The starting design is an antibody Fv directed against a HicB family antitoxin from Enterobacterales.

Target: MAKKPLKLSPVTPRPLEVTTTDHQTGETKPIQIRINPLLHREIKIAATEQGKTITAFLLECYQFWSRMNK

Starting design: VH: QVQLVQSGAEVKKPGSSVKVSCKASGYISGARPINWVRQAPGQGLEWIGQIFPLFDIINYNAKFQGRVTITVDKSTTTAYMELSSLRSEDTAVYFCAGAIIIRGGAVMDYWGQGTTVTVSS VL: DIQMTQSPSSLSASVGDRVTITCKASQDISKYLAWYQQKPGKAPKFLIYYADNLGWGVPDRFSGSGSGTDFTLTISSLQPEDFATYFCQQIDSGPLTFGQGTKLEIK

This is the structural model for those sequences.
Amino acid sequence: MAKKPLKLSPVTPRPLEVTTTDHQTGETKPIQIRINPLLHREIKIAATEQGKTITAFLLECYQFWSRMNK
Amino acid sequence: QVQLVQSGAEVKKPGSSVKVSCKASGYISGARPINWVRQAPGQGLEWIGQIFPLFDIINYNAKFQGRVTITVDKSTTTAYMELSSLRSEDTAVYFCAGAIIIRGGAVMDYWGQGTTVTVSS
Amino acid sequence: DIQMTQSPSSLSASVGDRVTITCKASQDISKYLAWYQQKPGKAPKFLIYYADNLGWGVPDRFSGSGSGTDFTLTISSLQPEDFATYFCQQIDSGPLTFGQGTKLEIK
Repeated sequence: MAKKPLKLSPVTPRPLEVTTTDHQTGETKPIQIRINPLLHREIKIAATEQGKTITAFLLECYQFWSRMNK
Repeated sequence: QVQLVQSGAEVKKPGSSVKVSCKASGYISGARPINWVRQAPGQGLEWIGQIFPLFDIINYNAKFQGRVTITVDKSTTTAYMELSSLRSEDTAVYFCAGAIIIRGGAVMDYWGQGTTVTVSS
Repeated sequence: DIQMTQSPSSLSASVGDRVTITCKASQDISKYLAWYQQKPGKAPKFLIYYADNLGWGVPDRFSGSGSGTDFTLTISSLQPEDFATYFCQQIDSGPLTFGQGTKLEIK
């Protein structure tokens, strides 16, 4: 999916999806992963407990990893 | 409310190892990095390393390279820090601390009560 | 490794005083700086994150400022319970490092 504001899915739930924003154009691209169901649930719970979307949570985790690996 | 409870004080001989436990009470299934920090008597704080159990990310302070191992038992929500080849200068209070990631930086917002490790002959 | 240097190393002040503690990083850490309070025999307590954001439940007499290499912690009106040692910590990159601490004694 190119840039896509979230709309109701017409048929089936999508796999876990994270989008990123290009600050220069405002364009977004999806990154999709398939993971075991227990990890999927754990990520959703973790994001919810911190009051974050899954996207926000995962991007912060990536930045955490990036900082510790500079 | 999250609480971190650490194992009790230990007296060790030089050359031995110590393994300190840090049990999370409340719901914290691995969504938070767990850090280990020590404080020698009358001294400041020194970061030892961290584990982010959700993604199996482990980072060590190179100062402790080869002597420290940080692990988590997810079934008991308990983190462990094992320091080997102990010396007298390893005498300190050892803290575990849970972090929250804000803008990619990990802030240690919950601390265990500390575990005193004394290394003497 | 990023060195964090605090000043002063210790100070004495009276209840009601305005107190300022500084922290300098050996390189640019943007706003990736936290402050902690530690009372004798206790674990550190989180005060400030991202240089100038108050931690939850922290009294509003505490404030932080700074970006880059120079940071300050301010207590606007010192209370008896503020007797403690204060540490800054850089959270920009590993190894995570703390300042040496500033011991605040109440006269």

Residues are numbered sequentially along each chain. Heavy CDR-H2 lies against the target's helical, largely hydrophobic surface at Ile43, Phe57, Cys61, Phe64, Trp65 and Met68, while light Asp92 forms salt bridges with target Arg67 and Lys70. All structures and binding changes described here come from computation, not from experiment.

Mutating heavy phenylalanine 52 to leucine, in CDR-H2, leaves predicted binding about the same. The smaller side chain gives up target Cys61 but still meets Phe64, which may suffice. The starting design is retained.

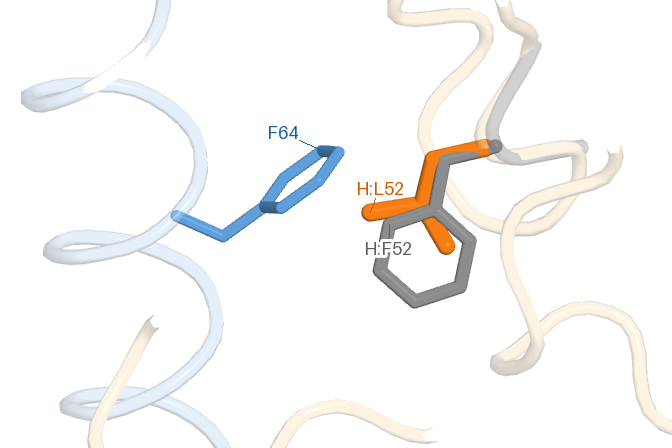
Heavy phenylalanine 52 to leucine beside target Phe64, with the old side chain gray, the new one orange and target residues blue. Here and below, any dashes link polar atoms that lie close in one sampled model; the discussion ignores those that don't recur across predictions.

Heavy isoleucine 101 to leucine and isoleucine 102 to leucine, both in CDR-H3, bring no appreciable predicted change and are dropped. Heavy Leu101 preserves the backbone hydrogen bond to target Lys52 and contacts with Glu60 and Phe64, adding Cys61. Position 102 still only grazes target Glu60.

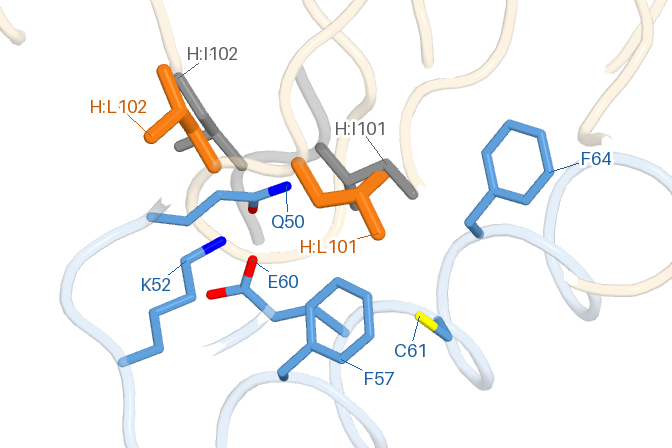
Heavy isoleucines 101 and 102 to leucine, near target Lys52, Glu60, Cys61 and Phe64.

Light tyrosine 32 to glutamine, in CDR-L1, is also neutral in the prediction and is not kept. Glutamine rests against target Arg67 without tyrosine's hydrogen bond. The heavy Gly104 backbone bonds to that arginine instead, perhaps compensating.

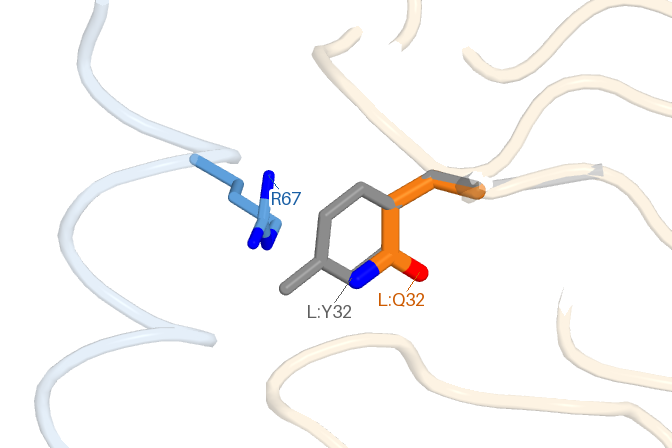
Light tyrosine 32 to glutamine beside target Arg67.

Heavy glycine 30 to serine, in CDR-H1, gives a predicted gain and becomes the best design so far. Glycine had no steady target contact, and serine merely brushes Glu42, too little to explain the result. The pose shifts, possibly because serine restricts the loop's flexibility.

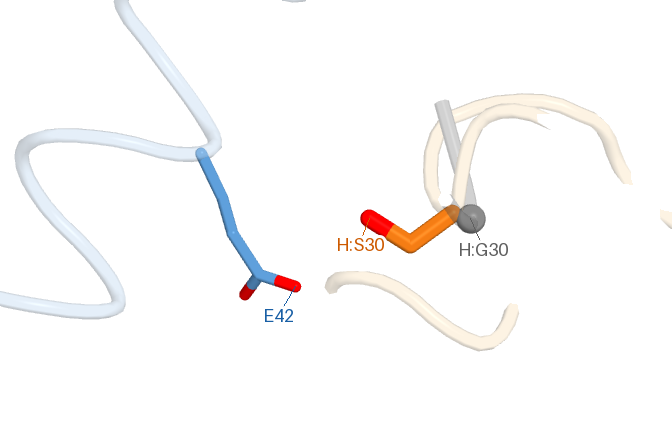
Heavy glycine 30 to serine near target Glu42.

With heavy asparagine 59 to tryptophan, in CDR-H2, comes a predicted gain, and the mutation is carried forward. Asparagine reached only target Met68, whereas the indole spans Phe64, Trp65 and Met68 and hydrogen-bonds to Asn69. Broader coverage of this nonpolar patch probably accounts for the gain. Elsewhere, heavy Lys74 forms a salt bridge with target Glu42, while heavy Gln50 leaves Met68 and light Asp92 loses a backbone hydrogen bond to Lys70.

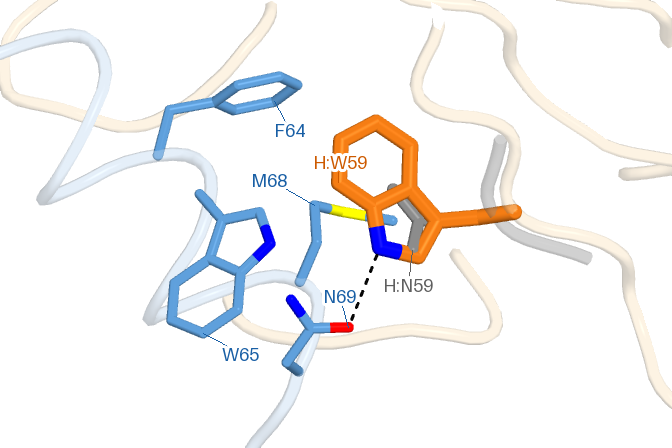
Heavy asparagine 59 to tryptophan, with target Phe64, Trp65, Met68 and Asn69.

Combining heavy phenylalanine 52 to leucine with leucine 54 to phenylalanine, in CDR-H2, causes a large predicted loss, and both are discarded. Heavy Leu52 scarcely reaches target Phe64, and heavy Phe54 keeps Leu39 and Ile43 but loses Glu42 and Phe57. The binder moves, and heavy Phe55 and Ile57 lose hydrophobic contacts too. Leu52 was tolerated earlier, which casts suspicion on the bulkier Phe54 or on the combination.

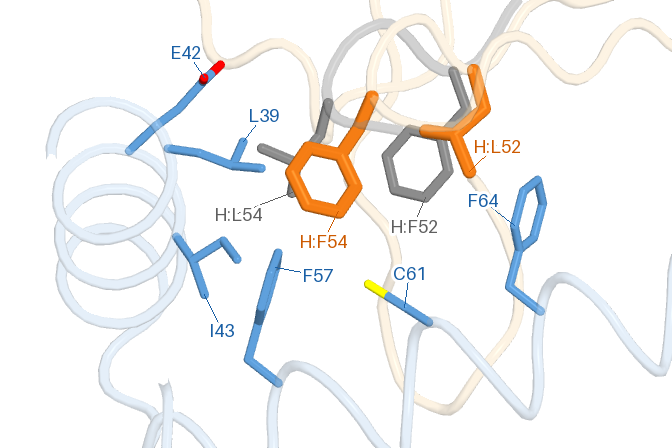
Heavy phenylalanine 52 to leucine and leucine 54 to phenylalanine, with target Leu39, Ile43, Phe57 and Phe64.

Heavy isoleucine 101 to tyrosine, paired with light aspartate 92 to tyrosine in CDR-L3, yields a predicted loss and is set aside. Heavy Tyr101 adds contacts with target Lys52 and Cys61. Light Tyr92 still touches target Arg67 but, being uncharged, cannot keep the salt bridges to Arg67 and Lys70. The shifted pose also separates heavy Tyr27 from target Glu49. Lost charge pairing is a plausible cause, though neither mutation is isolated.

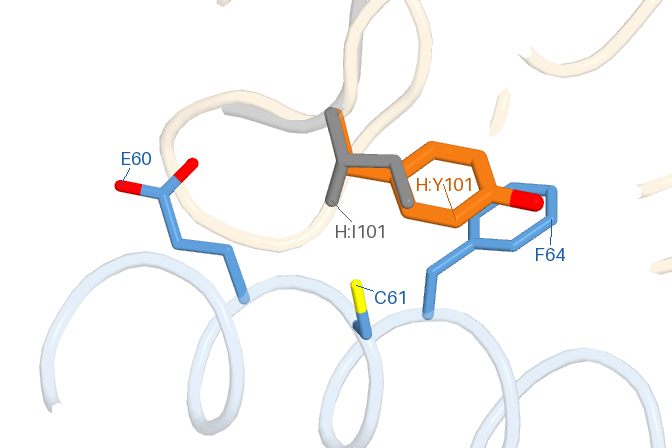
Heavy isoleucine 101 to tyrosine, with target Glu60, Cys61 and Phe64.

Heavy arginine 32 to aspartate in CDR-H1 and leucine 54 to isoleucine in CDR-H2 produce a predicted gain, making this the best design so far. Neither residue at heavy position 32 contacts the target steadily. Heavy Ile54 holds target Glu42, Ile43 and Phe57 but releases Leu39, and the adjusted pose brings heavy Ile102 against Glu17. These contacts do not reveal which mutation helps.

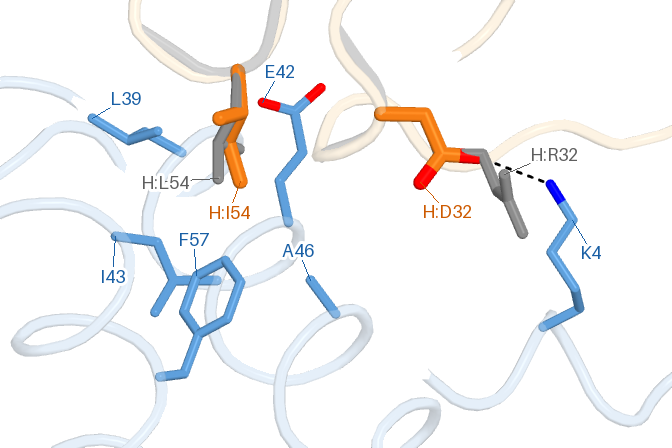
Heavy arginine 32 to aspartate and leucine 54 to isoleucine, with target Glu42, Ile43 and Phe57.

Shortening heavy isoleucine 101 to valine makes little predicted difference, so isoleucine stays. Valine meets the same target residues, Glu60 and Phe64, although the pose moves and heavy Ile102 leaves Glu17. This position seems to accept several aliphatic shapes.

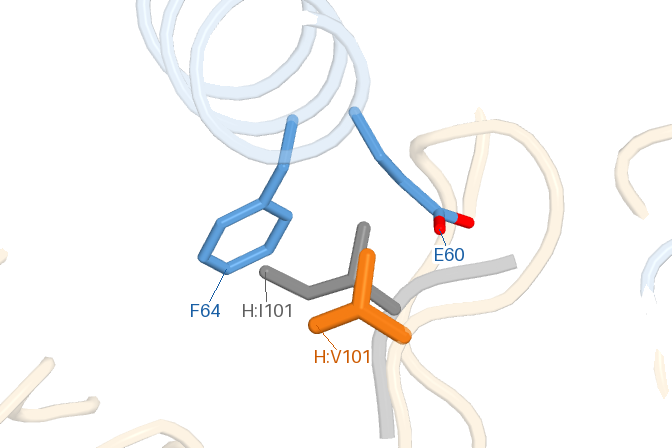
Heavy isoleucine 101 to valine, with target Glu60 and Phe64.

A design changing heavy proline 33 to isoleucine, in CDR-H1, shows a predicted loss and is not pursued. Both residues touch target Phe64, but heavy Gln50 now loses that ring and heavy Gly104 loses its backbone hydrogen bond to target Glu60. Proline's compact, rigid shape may keep these neighbors in place.

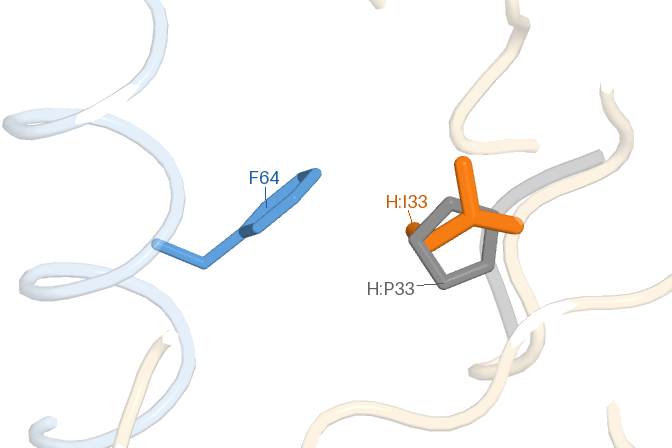
Heavy proline 33 to isoleucine beside target Phe64.

For heavy alanine 31 to threonine in CDR-H1 with phenylalanine 55 to leucine in CDR-H2, the predicted loss is large, and neither is kept. Heavy Thr31 adds target Ile43 and Ala46 to its Phe57 contact, but heavy Leu55 trades Leu39, Ile43 and Cys61 for Trp65 alone. The pose changes, stripping contacts from heavy Ile54 and breaking the heavy Lys74 salt bridge. Crowding at 31, the missing ring at 55, or both could be responsible.

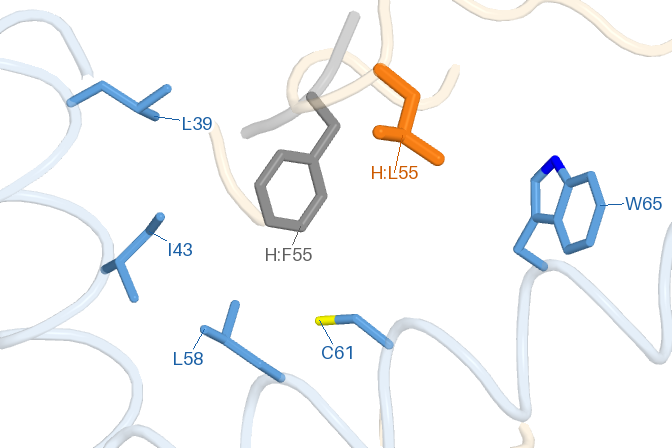
Heavy phenylalanine 55 to leucine, with target Leu39, Ile43, Cys61 and Trp65.

Light tryptophan 56 to tyrosine, in CDR-L2, registers neither predicted gain nor loss and is not adopted. Tryptophan lies along the target's loop residues Thr12, Arg14 and Pro15. Tyrosine meets Thr12 and Pro13 with a backbone hydrogen bond to Thr12, which heavy Asp109 also engages in the altered pose. This loop apparently accommodates either ring.

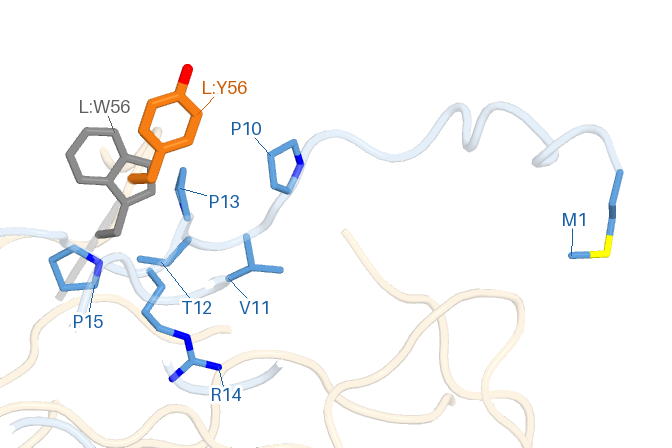
Light tryptophan 56 to tyrosine, with target Thr12, Pro13, Arg14 and Pro15.

Heavy glutamine 50 to leucine and phenylalanine 52 to tryptophan, in CDR-H2, leave the prediction essentially level, and the best design so far stands. Heavy Leu50 only skims target Phe64 and Met68, while heavy Trp52 meets Cys61 and Phe64 as phenylalanine did. The larger ring finds no new partner.

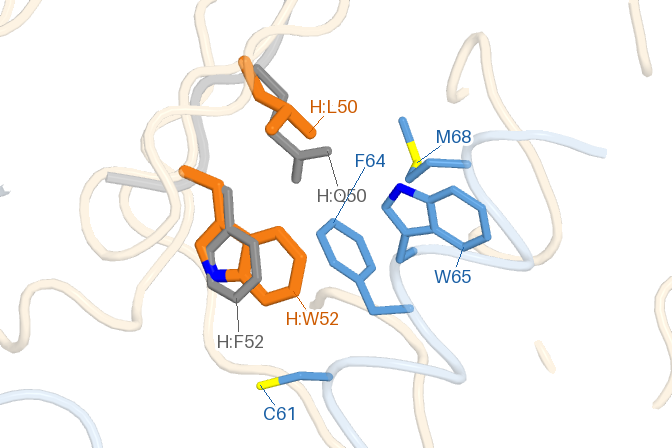
Heavy glutamine 50 to leucine and phenylalanine 52 to tryptophan, with target Cys61, Phe64 and Met68.

Heavy serine 30 to alanine with alanine 31 to tyrosine, in CDR-H1, results in a large predicted loss, and the pair is rejected. Heavy Ala30 has no steady contact, and heavy Tyr31 exchanges target Phe57 for Glu42. Heavy Pro33, Ile54 and Phe55 each lose a contact as the binder shifts. Tyrosine may be too bulky here, but the serine's removal could contribute.

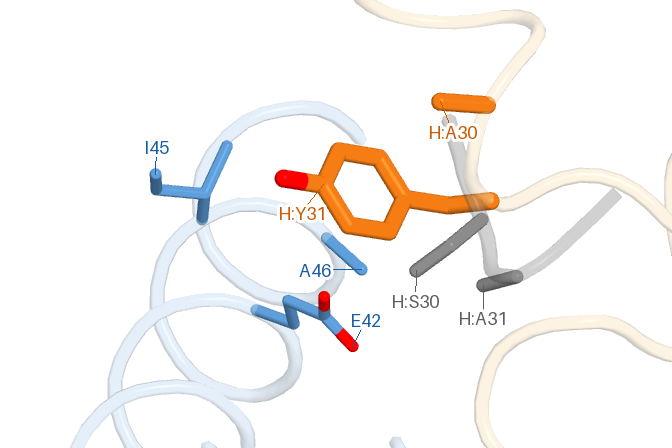
Heavy serine 30 to alanine and alanine 31 to tyrosine, with target Glu42, Ile45 and Ala46.

Reverting heavy tryptophan 59 to asparagine incurs a predicted loss, so tryptophan remains. Asparagine retains only target Met68, surrendering Phe64, Trp65 and the Asn69 hydrogen bond. This supports the indole's value in a second sequence background.

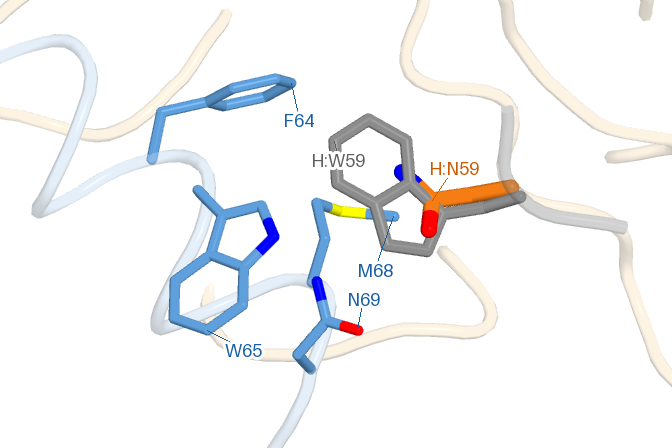
Heavy tryptophan 59 to asparagine, with target Phe64, Trp65, Met68 and Asn69.

The best design overall carries heavy Ser30, Asp32, Ile54 and Trp59. It shows a large predicted gain over the start, with a confidently modelled interface.

Final design: VH: QVQLVQSGAEVKKPGSSVKVSCKASGYISSADPINWVRQAPGQGLEWIGQIFPIFDIIWYNAKFQGRVTITVDKSTTTAYMELSSLRSEDTAVYFCAGAIIIRGGAVMDYWGQGTTVTVSS VL: DIQMTQSPSSLSASVGDRVTITCKASQDISKYLAWYQQKPGKAPKFLIYYADNLGWGVPDRFSGSGSGTDFTLTISSLQPEDFATYFCQQIDSGPLTFGQGTKLEIK

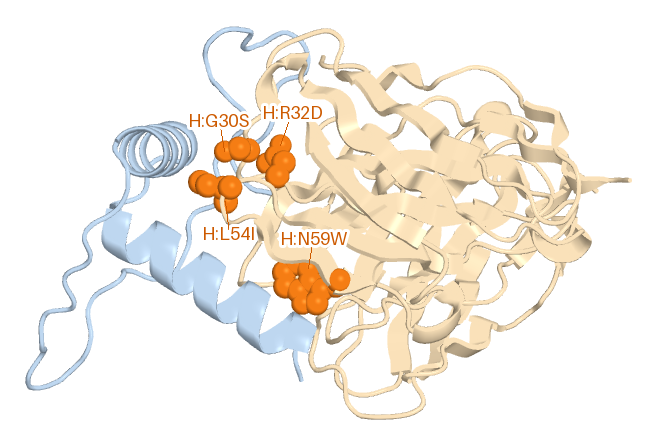
The final complex, with the target pale blue, the binder pale orange and side chains that differ from the start as orange spheres.

The predictions favor hydrophobic coverage of the target's helices, most clearly by heavy Trp59 across target Phe64, Trp65 and Met68. They also favor serine over glycine at heavy 30, proline over isoleucine at heavy 33, and heavy Asp32 and Ile54 as a pair. Heavy 52 and 101 tolerate varied hydrophobic side chains, and light 32 and 56 allow some variation too. On the evidence of paired mutations only, it seems prudent to keep heavy 31 small, heavy 54 aliphatic, heavy 55 aromatic and light 92 acidic opposite target Arg67 and Lys70. Changes that pull CDR-H2 off the surface around target Ile43 are best avoided, since that accompanies every large predicted loss.